Student: I have two sequences here. The target is an S-protein homolog from Lactuca, possibly one domain of the full protein: MRSSTIHNLLIFVVLTYPIASTAFSCPFTAKWNVSIISVVPNDLVVQIKSGDDDLGNHTIPFVGKYSWSFCDMLGDHILFYGYFWWGSKFQSLYLFNEAISNKFFSDVDIEHCYWFVKPEGFYVNNIPSGGGKFIKGWD
The binder is a nanobody, a single antibody domain that grips mainly with three loops, CDR1 to CDR3. Its starting sequence: QVQLQESGGGLVQAGGSLRLSCKASGIISGILFRTWYRQAPGKERELVALITDDGYTHTVDSVKGRFTISRDNVQNTVYLEMNNLKPEDTAVYYCNAFDNRDEKNYWGQGTQVTVSS

This is the structural model for those sequences.
Amino acid sequence: MRSSTIHNLLIFVVLTYPIASTAFSCPFTAKWNVSIISVVPNDLVVQIKSGDDDLGNHTIPFVGKYSWSFCDMLGDHILFYGYFWWGSKFQSLYLFNEAISNKFFSDVDIEHCYWFVKPEGFYVNNIPSGGGKFIKGWD
Amino acid sequence: QVQLQESGGGLVQAGGSLRLSCKASGIISGILFRTWYRQAPGKERELVALITDDGYTHTVDSVKGRFTISRDNVQNTVYLEMNNLKPEDTAVYYCNAFDNRDEKNYWGQGTQVTVSS
Repeated sequence: MRSSTIHNLLIFVVLTYPIASTAFSCPFTAKWNVSIISVVPNDLVVQIKSGDDDLGNHTIPFVGKYSWSFCDMLGDHILFYGYFWWGSKFQSLYLFNEAISNKFFSDVDIEHCYWFVKPEGFYVNNIPSGGGKFIKGWD
Repeated sequence: QVQLQESGGGLVQAGGSLRLSCKASGIISGILFRTWYRQAPGKERELVALITDDGYTHTVDSVKGRFTISRDNVQNTVYLEMNNLKPEDTAVYYCNAFDNRDEKNYWGQGTQVTVSS
């Protein structure tokens, strides 16, 4: 579906592995960057999905980061959902949705959502600080 | 850019204590993690402890209860308080800072800790 708009382009960001570029603009909606920051020892595996797209599995090392950028949708907000594995532990949650957008929107060029994944569970913030809100623990 | 300078290493007898310091200078506003690593001769560099910008700390099992990481935000300095030192703690200790803005790790030059039996 995404055109071969030259090697990586549609009207939007071409999502690739490794981390997607933030060098694009969103003419009609807010531009968001979502980051997953691992504060758990050993590898953290996350699978990220949005509607029809599967961003795939990503292995994030201890003290590591994975992030991606996108343009939000007119009307309904784009949804990103994540599945997380850390050793024998598992959890799933929305990584971006209307609630996160409403909470963190600050009308800047690039809006940010930071997920800190800690041994205790999942914390979210709109600044790059681990002092954000606890959302849930591991299953 | 961030520059890191370790200090406080030295020779100490088993059971003794040392406090390592890591002073950060330059542009520090994007630092997410301040971390201590160590590398013994012939071994890989290994994580020892970390502290996040919000004060969350983690120490690895091998030093848990003996080492404590802390920071002084006024001095932009991170400390590693090492107690009940053992000969196996002998290593070069490095501090590290991870900067969210450029997604780079910055390393100090290292400080030697030698624990004699």
Where on the target should I be looking?

Tutor: At a surface built from neighbouring strands and the loops beside them. The strands supply Asn33, Ser35, Ile37, Val63, Lys65, Ser67, His112, Tyr114, Phe116 and Lys118. The loops add Val39, Pro41, Phe62, Pro119, Glu120, Ile127, Pro128 and Ser129. So it is largely nonpolar, with two lysines and some polar groups. Residue numbers simply count along each chain. Every structure and binding effect we discuss is inferred by computation; none has been observed in an experiment. The starting nanobody, our first baseline, has no modelled pose worth trusting.

Student: I only have budget for variants that improve predicted binding. Does Y56L qualify?

Tutor: Position 56 is in CDR2, and without a reliable pose I can't say what the binder's Tyr56 touches. The candidate doesn't qualify; predicted binding goes down. Leu56 has no dependable pose either, so the contacts can't explain the drop. The mutation does swap an aromatic, polar-tipped side chain for a smaller, purely nonpolar one. The baseline stays as it was.

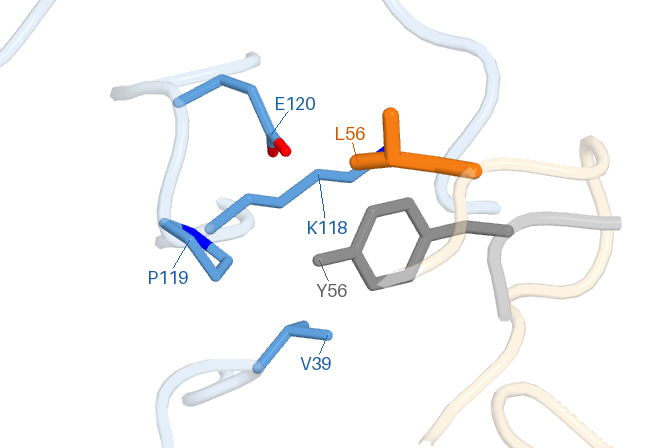
Y56L, with the old side chain in gray, the new one in orange and target residues Val39, Lys118, Pro119 and Glu120 in blue. Here and below, any dashes link polar atoms that lie close in one sampled model; a bond that most other predictions lack is treated as absent in the text.

Student: If it isn't too much trouble, could you let me know whether L32M + T35E + D54T is likely to hurt the interaction with the target?

Tutor: Leu32 and Thr35 are in CDR1 and Asp54 is in CDR2, again with no trustworthy contacts in the baseline. Yes, the combination is predicted to hurt. The candidate has no reliable pose, so nothing shows which mutation matters most. We keep the original baseline.

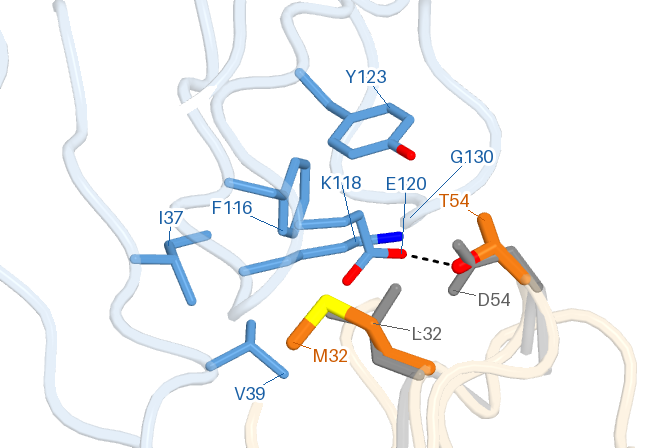
L32M and D54T, with the old binder laid onto the new pose, near target residues Ile37, Val39, Phe116, Lys118, Glu120, Tyr123 and Gly130.

Student: Is the D53N variant a stronger or weaker predicted binder than the running best?

Tutor: Asp53 is in CDR2, and its contacts in the baseline are unknown. The candidate is predicted to be stronger. In its model, the Asn53 side chain hydrogen-bonds to the backbone of the target's Pro128 and rests against Ser129. A neutral amide probably suits this polar spot better than a negative charge with no positive partner. D53N is carried forward into the new baseline.

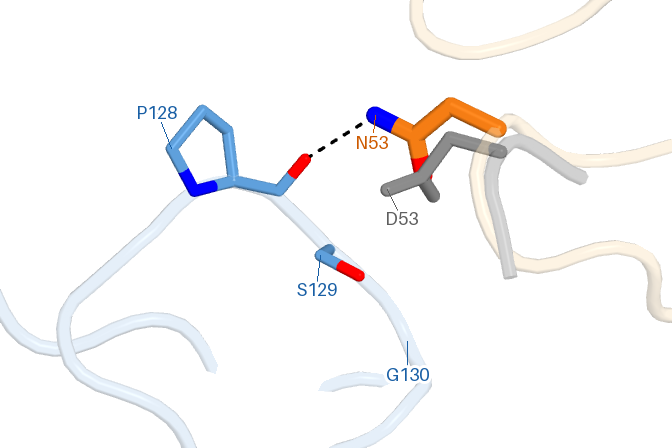
D53N beside target residues Pro128, Ser129 and Gly130.

Student: If L32G + L50E + Y56F were the only difference from the running best, would predicted binding remain the same?

Tutor: In this baseline, the binder's Leu32 sits against Ile37 and Pro128, Leu50 against Phe62, and Tyr56 against Val39 and Lys118. No, predicted binding would decrease, and by a large margin. The candidate loses its reliable pose. Removing one nonpolar side chain and placing a charge near Phe62 could both contribute, but the combination can't separate them from Y56F. The baseline keeps D53N alone.

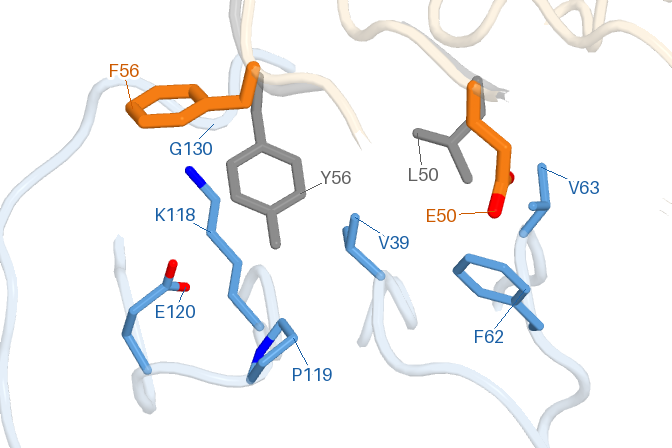
L50E and Y56F, with the variant laid onto the earlier pose, near target residues Val39, Phe62, Val63, Lys118, Pro119, Glu120 and Gly130.

Student: Tell me whether the N100G variant gains or loses predicted affinity for the target.

Tutor: Asn100 is in CDR3. It hydrogen-bonds to the target's Lys65 through both its backbone and its side chain. The candidate loses predicted affinity, heavily, and no dependable pose remains. Glycine has no side chain to supply the second of those bonds, which is a likely part of the reason. The baseline doesn't change.

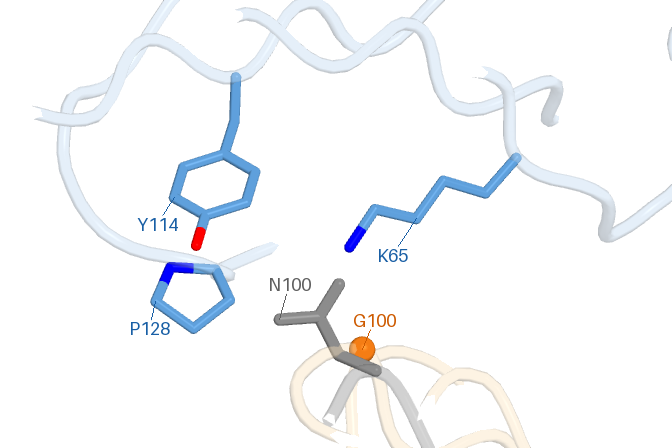
N100G near target residues Lys65, Tyr114 and Pro128.

Student: With the same budget rule, does H58M qualify?

Tutor: His58, in CDR2, leans on the target's Phe62. The candidate qualifies; predicted binding goes up by a large margin. Met58 reaches Pro41 and Pro119 as well as Phe62, and a nonpolar side chain plausibly suits that nonpolar patch better than histidine.

There are changes elsewhere too. Leu32 gains Phe116 and Ser129, and Thr52 gains Gly130. Asn53 loses its bond to the Pro128 backbone, while Asp54 loses a salt bridge with Lys118 and its contact with Gly131. The baseline now carries D53N + H58M.

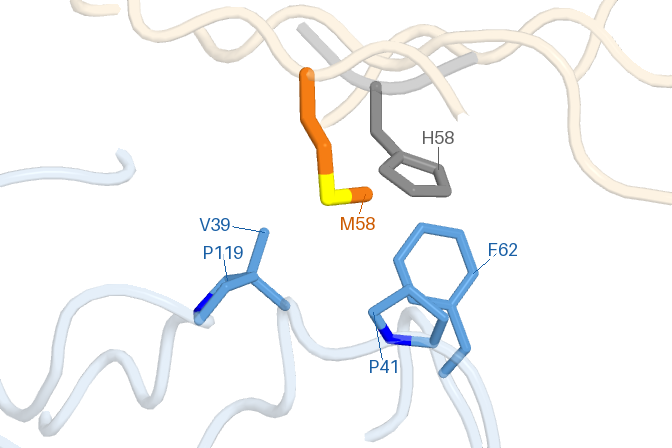
H58M against target residues Val39, Pro41, Phe62 and Pro119.

Student: Is N53D likely to hurt the predicted interaction?

Tutor: Asn53 now rests on the target's Ser129. Yes, the mutation is predicted to hurt it badly. Yet Asp53 keeps that contact and adds hydrogen bonds to Ser129 and the Gly130 backbone. Asp54 also regains its salt bridge with Lys118 and its contact with Gly131. On the other side, Leu32 loses Ile37 and Ser129, and Thr52 loses Gly130. The contacts alone don't settle it, though a negative charge at 53 with no positive partner is a plausible cost. The baseline stands.

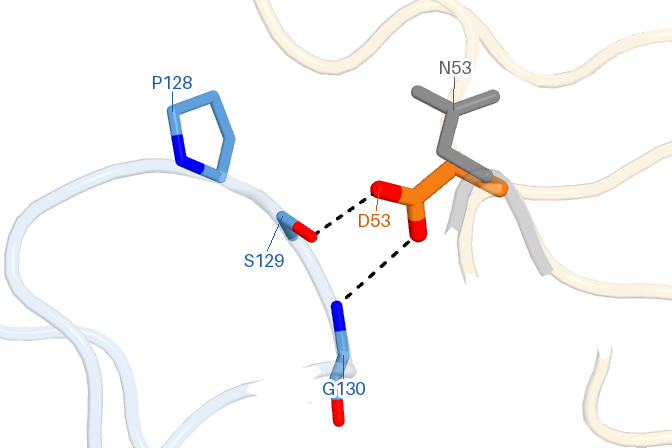
N53D beside target residues Pro128, Ser129 and Gly130.

Student: What about N100G on this newer baseline? Is it a stronger or weaker predicted binder?

Tutor: Asn100 still bonds to Lys65 through backbone and side chain, and here it also touches Pro128. The candidate is much weaker by prediction, and its pose is no longer reliable. As before, the missing side chain is the likely problem, since glycine can offer neither its hydrogen bond nor its bulk. Asn100 stays in the baseline.

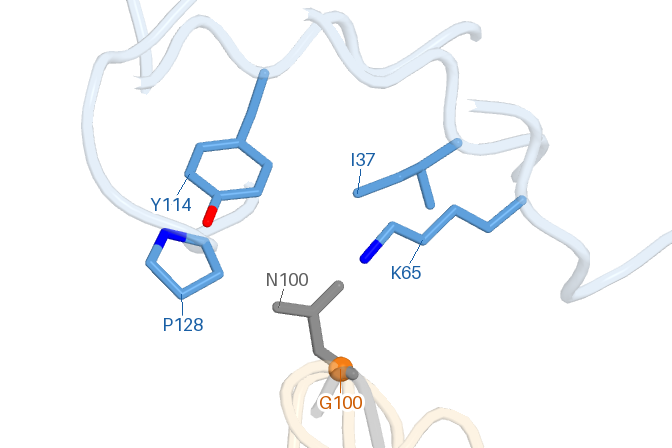
N100G near target residues Ile37, Lys65, Tyr114 and Pro128.

Student: If F33L were the only difference from the running best, would predicted binding remain the same?

Tutor: Phe33, in CDR1, lies against Ile37, Val39, Val63 and Phe116 of the target. No, predicted binding would decrease greatly, with no trustworthy pose left. Leucine is also nonpolar, but it is smaller and not aromatic, so it may fill this space poorly in the current binding mode. Phe33 stays.

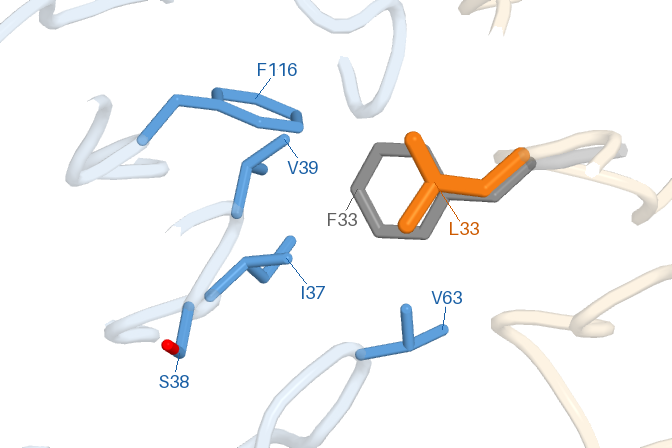
F33L among target residues Ile37, Ser38, Val39, Val63 and Phe116.

Student: Does the Y56F variant gain or lose predicted affinity?

Tutor: Tyr56 touches Val39, Lys118 and Glu120, and hydrogen-bonds to Glu120. The candidate loses a great deal of predicted affinity. Phe56 keeps Val39 and Lys118 but gives up Glu120. Asp54 gains a salt bridge with Lys118 and a contact with Gly131, while Leu32 loses Ser129 and Thr52 loses Gly130. Losing the tyrosine's hydroxyl, and with it the bond to Glu120, is a likely cost in this pose. The baseline is unchanged.

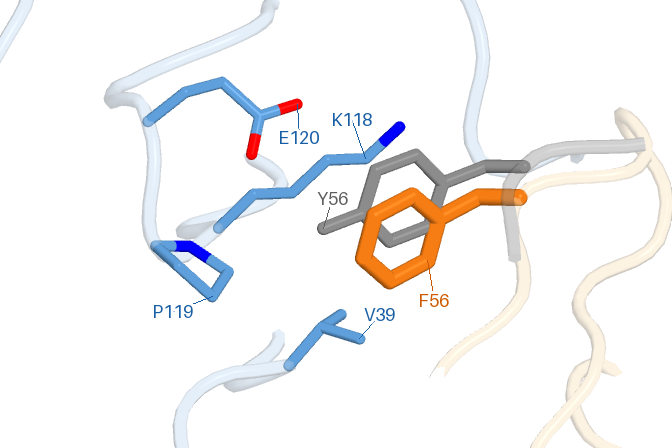
Y56F near target residues Val39, Lys118, Pro119 and Glu120.

Student: Does N53D + Y56F + N100G qualify as a predicted improvement?

Tutor: The baseline residues are the ones we've met: Asn53 on Ser129, Tyr56 on Val39, Lys118 and Glu120, and Asn100 on Lys65 and Pro128. It doesn't qualify; predicted binding falls sharply and the pose becomes unreliable. That fits the single mutations, each of which is predicted to be very damaging on this same baseline. Their shares within the combination remain unknown. Nothing is carried forward.

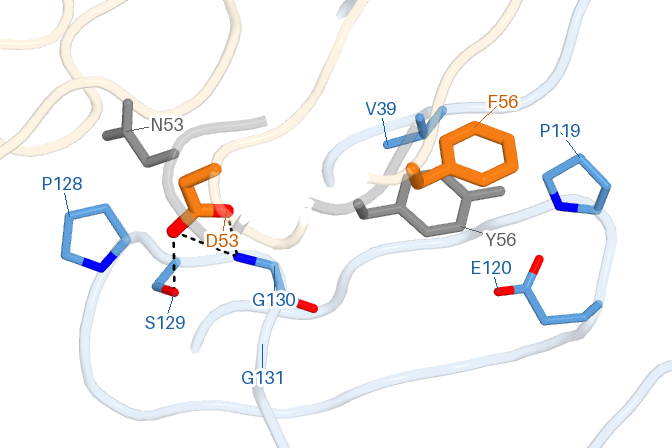
N53D and Y56F near target residues Val39, Pro119, Glu120, Pro128, Ser129, Gly130 and Gly131.

Student: Is F33Y + D54S + F98H likely to hurt the predicted interaction?

Tutor: Phe33 covers Ile37, Val39, Val63 and Phe116, while Phe98 in CDR3 sits on Val63. Asp54 touches Ser129 and Gly130, bonds backbone to backbone with Ser129, and uses its side chain to bond to the Gly131 backbone. Yes, the combination is predicted to hurt severely, and no reliable pose survives. Adding polarity at two nonpolar contacts may contribute, but no mutation can be singled out. The baseline remains D53N + H58M.

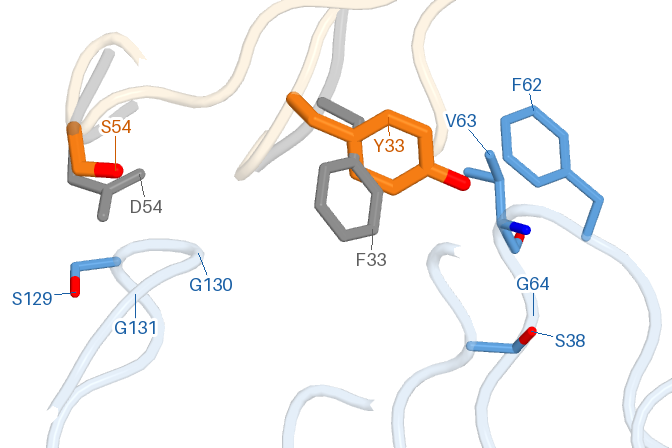
F33Y and D54S, with the variant laid onto the earlier pose, near target residues Ser38, Phe62, Val63, Gly64, Ser129, Gly130 and Gly131.

Student: Is the D54Q + Y56W + N100Y variant a stronger or weaker predicted binder than the baseline?

Tutor: These mutations replace Asp54 at Ser129 to Gly131, Tyr56 with its bond to Glu120, and Asn100 with its bonds to Lys65. The candidate is far weaker by prediction, without a dependable pose. Larger side chains at all three positions may be hard to accommodate together, but the blame can't be divided. The baseline holds.

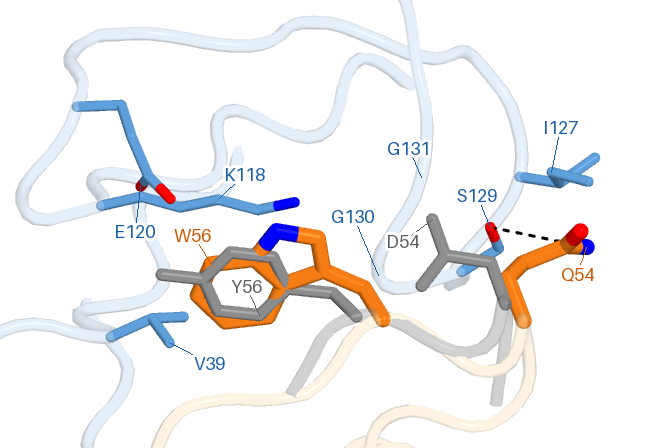
D54Q and Y56W near target residues Val39, Lys118, Glu120, Ile127, Ser129, Gly130 and Gly131.

Student: If F33L + Y56F + N105D were the only difference from the baseline, would predicted binding remain the same?

Tutor: Phe33 and Tyr56 have the contacts already described, and Asn105 in CDR3 only grazes Val63. No, predicted binding would increase, and by a large margin.

The pose shifts. Leu33 makes only light contact with Ile37, Val39, Val63 and Lys65. Phe56 covers Val39, Lys118 and Pro119, and Asp105 forms a salt bridge with Lys65. Leu32 trades Phe116 and Ser129 for Tyr114, Leu47 gains Val63, and Thr52 trades Gly130 for Phe116.

The opposite charges of Asp105 and Lys65 probably help, but N105D isn't tested alone. F33L and Y56F are each predicted to be harmful alone in the earlier pose, so the gain belongs to the combination. All three join D53N + H58M in the baseline.

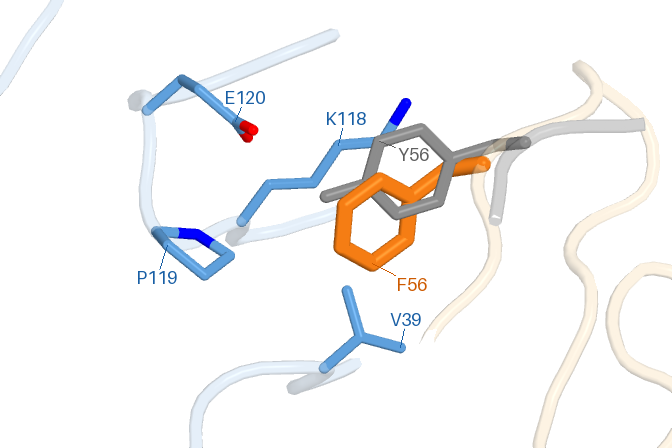
Y56F near target residues Val39, Lys118, Pro119 and Glu120.

Student: Does G30D + T35I + F56L gain or lose predicted affinity?

Tutor: In CDR1, Gly30 lightly touches Ile127 and Thr35 lightly touches Val63. Phe56 has the larger role, against Val39, Lys118 and Pro119. The candidate loses predicted affinity by a wide margin, and its pose can't be trusted. Losing the aromatic ring at 56 may matter, but the combination doesn't isolate it. The baseline is kept.

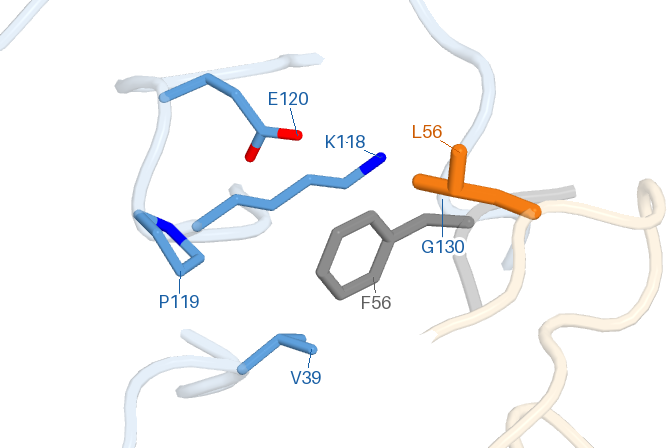
F56L near target residues Val39, Lys118, Pro119, Glu120 and Gly130.

Student: Does D54Q on its own qualify as a predicted improvement?

Tutor: In the shifted pose, Asp54 touches Phe116 and forms a salt bridge with Lys118. It doesn't qualify; predicted binding drops steeply, and the reliable pose is lost. Glutamine is polar but uncharged, so it can't keep that salt bridge, which is the likely reason. Asp54 stays.

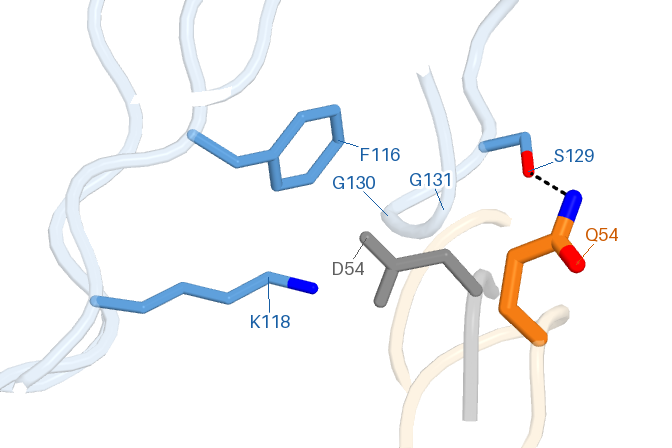
D54Q near target residues Phe116, Lys118, Ser129, Gly130 and Gly131.

Student: And is F56V likely to hurt the predicted interaction?

Tutor: Phe56 lies on Val39, Lys118 and Pro119. Yes, it is predicted to hurt greatly, leaving no dependable pose. Valine is nonpolar too, but much smaller and without a ring, so it probably covers that patch poorly. The baseline doesn't move.

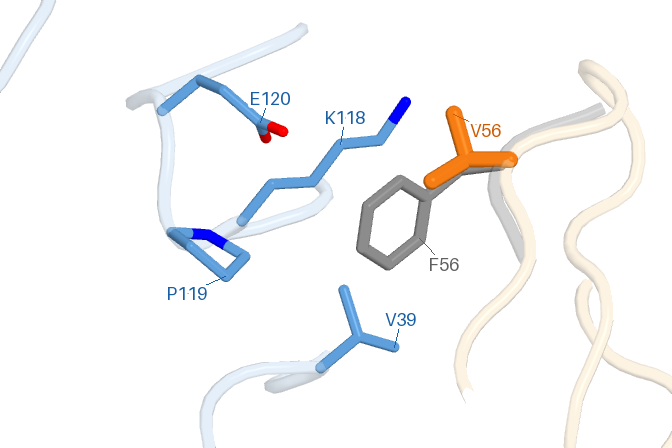
F56V, with the variant laid onto the earlier pose, near target residues Val39, Lys118, Pro119 and Glu120.

Student: Which design stands as the overall best, then?

Tutor: The one carrying F33L + D53N + Y56F + H58M + N105D. It is predicted to bind far better than the start, with a confident modelled interface. Its sequence: QVQLQESGGGLVQAGGSLRLSCKASGIISGILLRTWYRQAPGKERELVALITNDGFTMTVDSVKGRFTISRDNVQNTVYLEMNNLKPEDTAVYYCNAFDNRDEKDYWGQGTQVTVSS

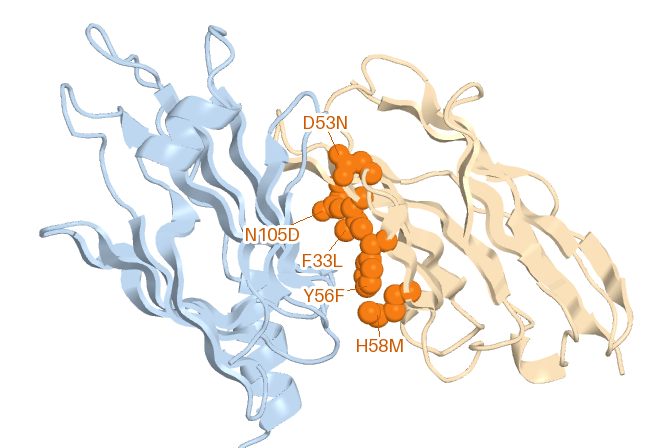
The whole final complex, with the target in pale blue, the binder in pale orange and the side chains that differ from the start as orange spheres.

Student: What does this target want from a binder?

Tutor: The predictions favor a CDR2 that mixes nonpolar and polar side chains. At 58, methionine is preferred to histidine, covering Pro41, Phe62 and Pro119. At 56, they favor an aromatic: leucine and valine each lose as single mutations. Whether tyrosine or phenylalanine is better depends on the pose, and tryptophan appears only in a losing combination.

At 53, they favor neutral asparagine over aspartate on both baselines where the pair is compared; in the final model it bonds to Tyr114 and Ser129. At 54, they favor keeping aspartate, which pairs with Lys118. Glutamine loses alone, and threonine and serine appear only in losing combinations.

In CDR3, asparagine at 100 is worth keeping. Glycine fails there twice, and the final model has Asn100 bonding to Ser35 and touching Ile127. Aspartate at 105 looks promising opposite Lys65, though its own effect is never isolated.

Leu32 and Leu50 give nonpolar cover, over Ile37, Tyr114 and Ile127 and over Val39 and Phe62 respectively. Their replacements are tried only in losing combinations, so that advice is softer. Position 33 depends on context: leucine loses alone but is accepted alongside Y56F + N105D.

So the predictions advise against a negative charge at 53, a small side chain at 56, glycine at 100, and giving up the charge at 54. They also caution against judging a mutation apart from its pose, because F33L and Y56F each lose alone yet belong to the best design.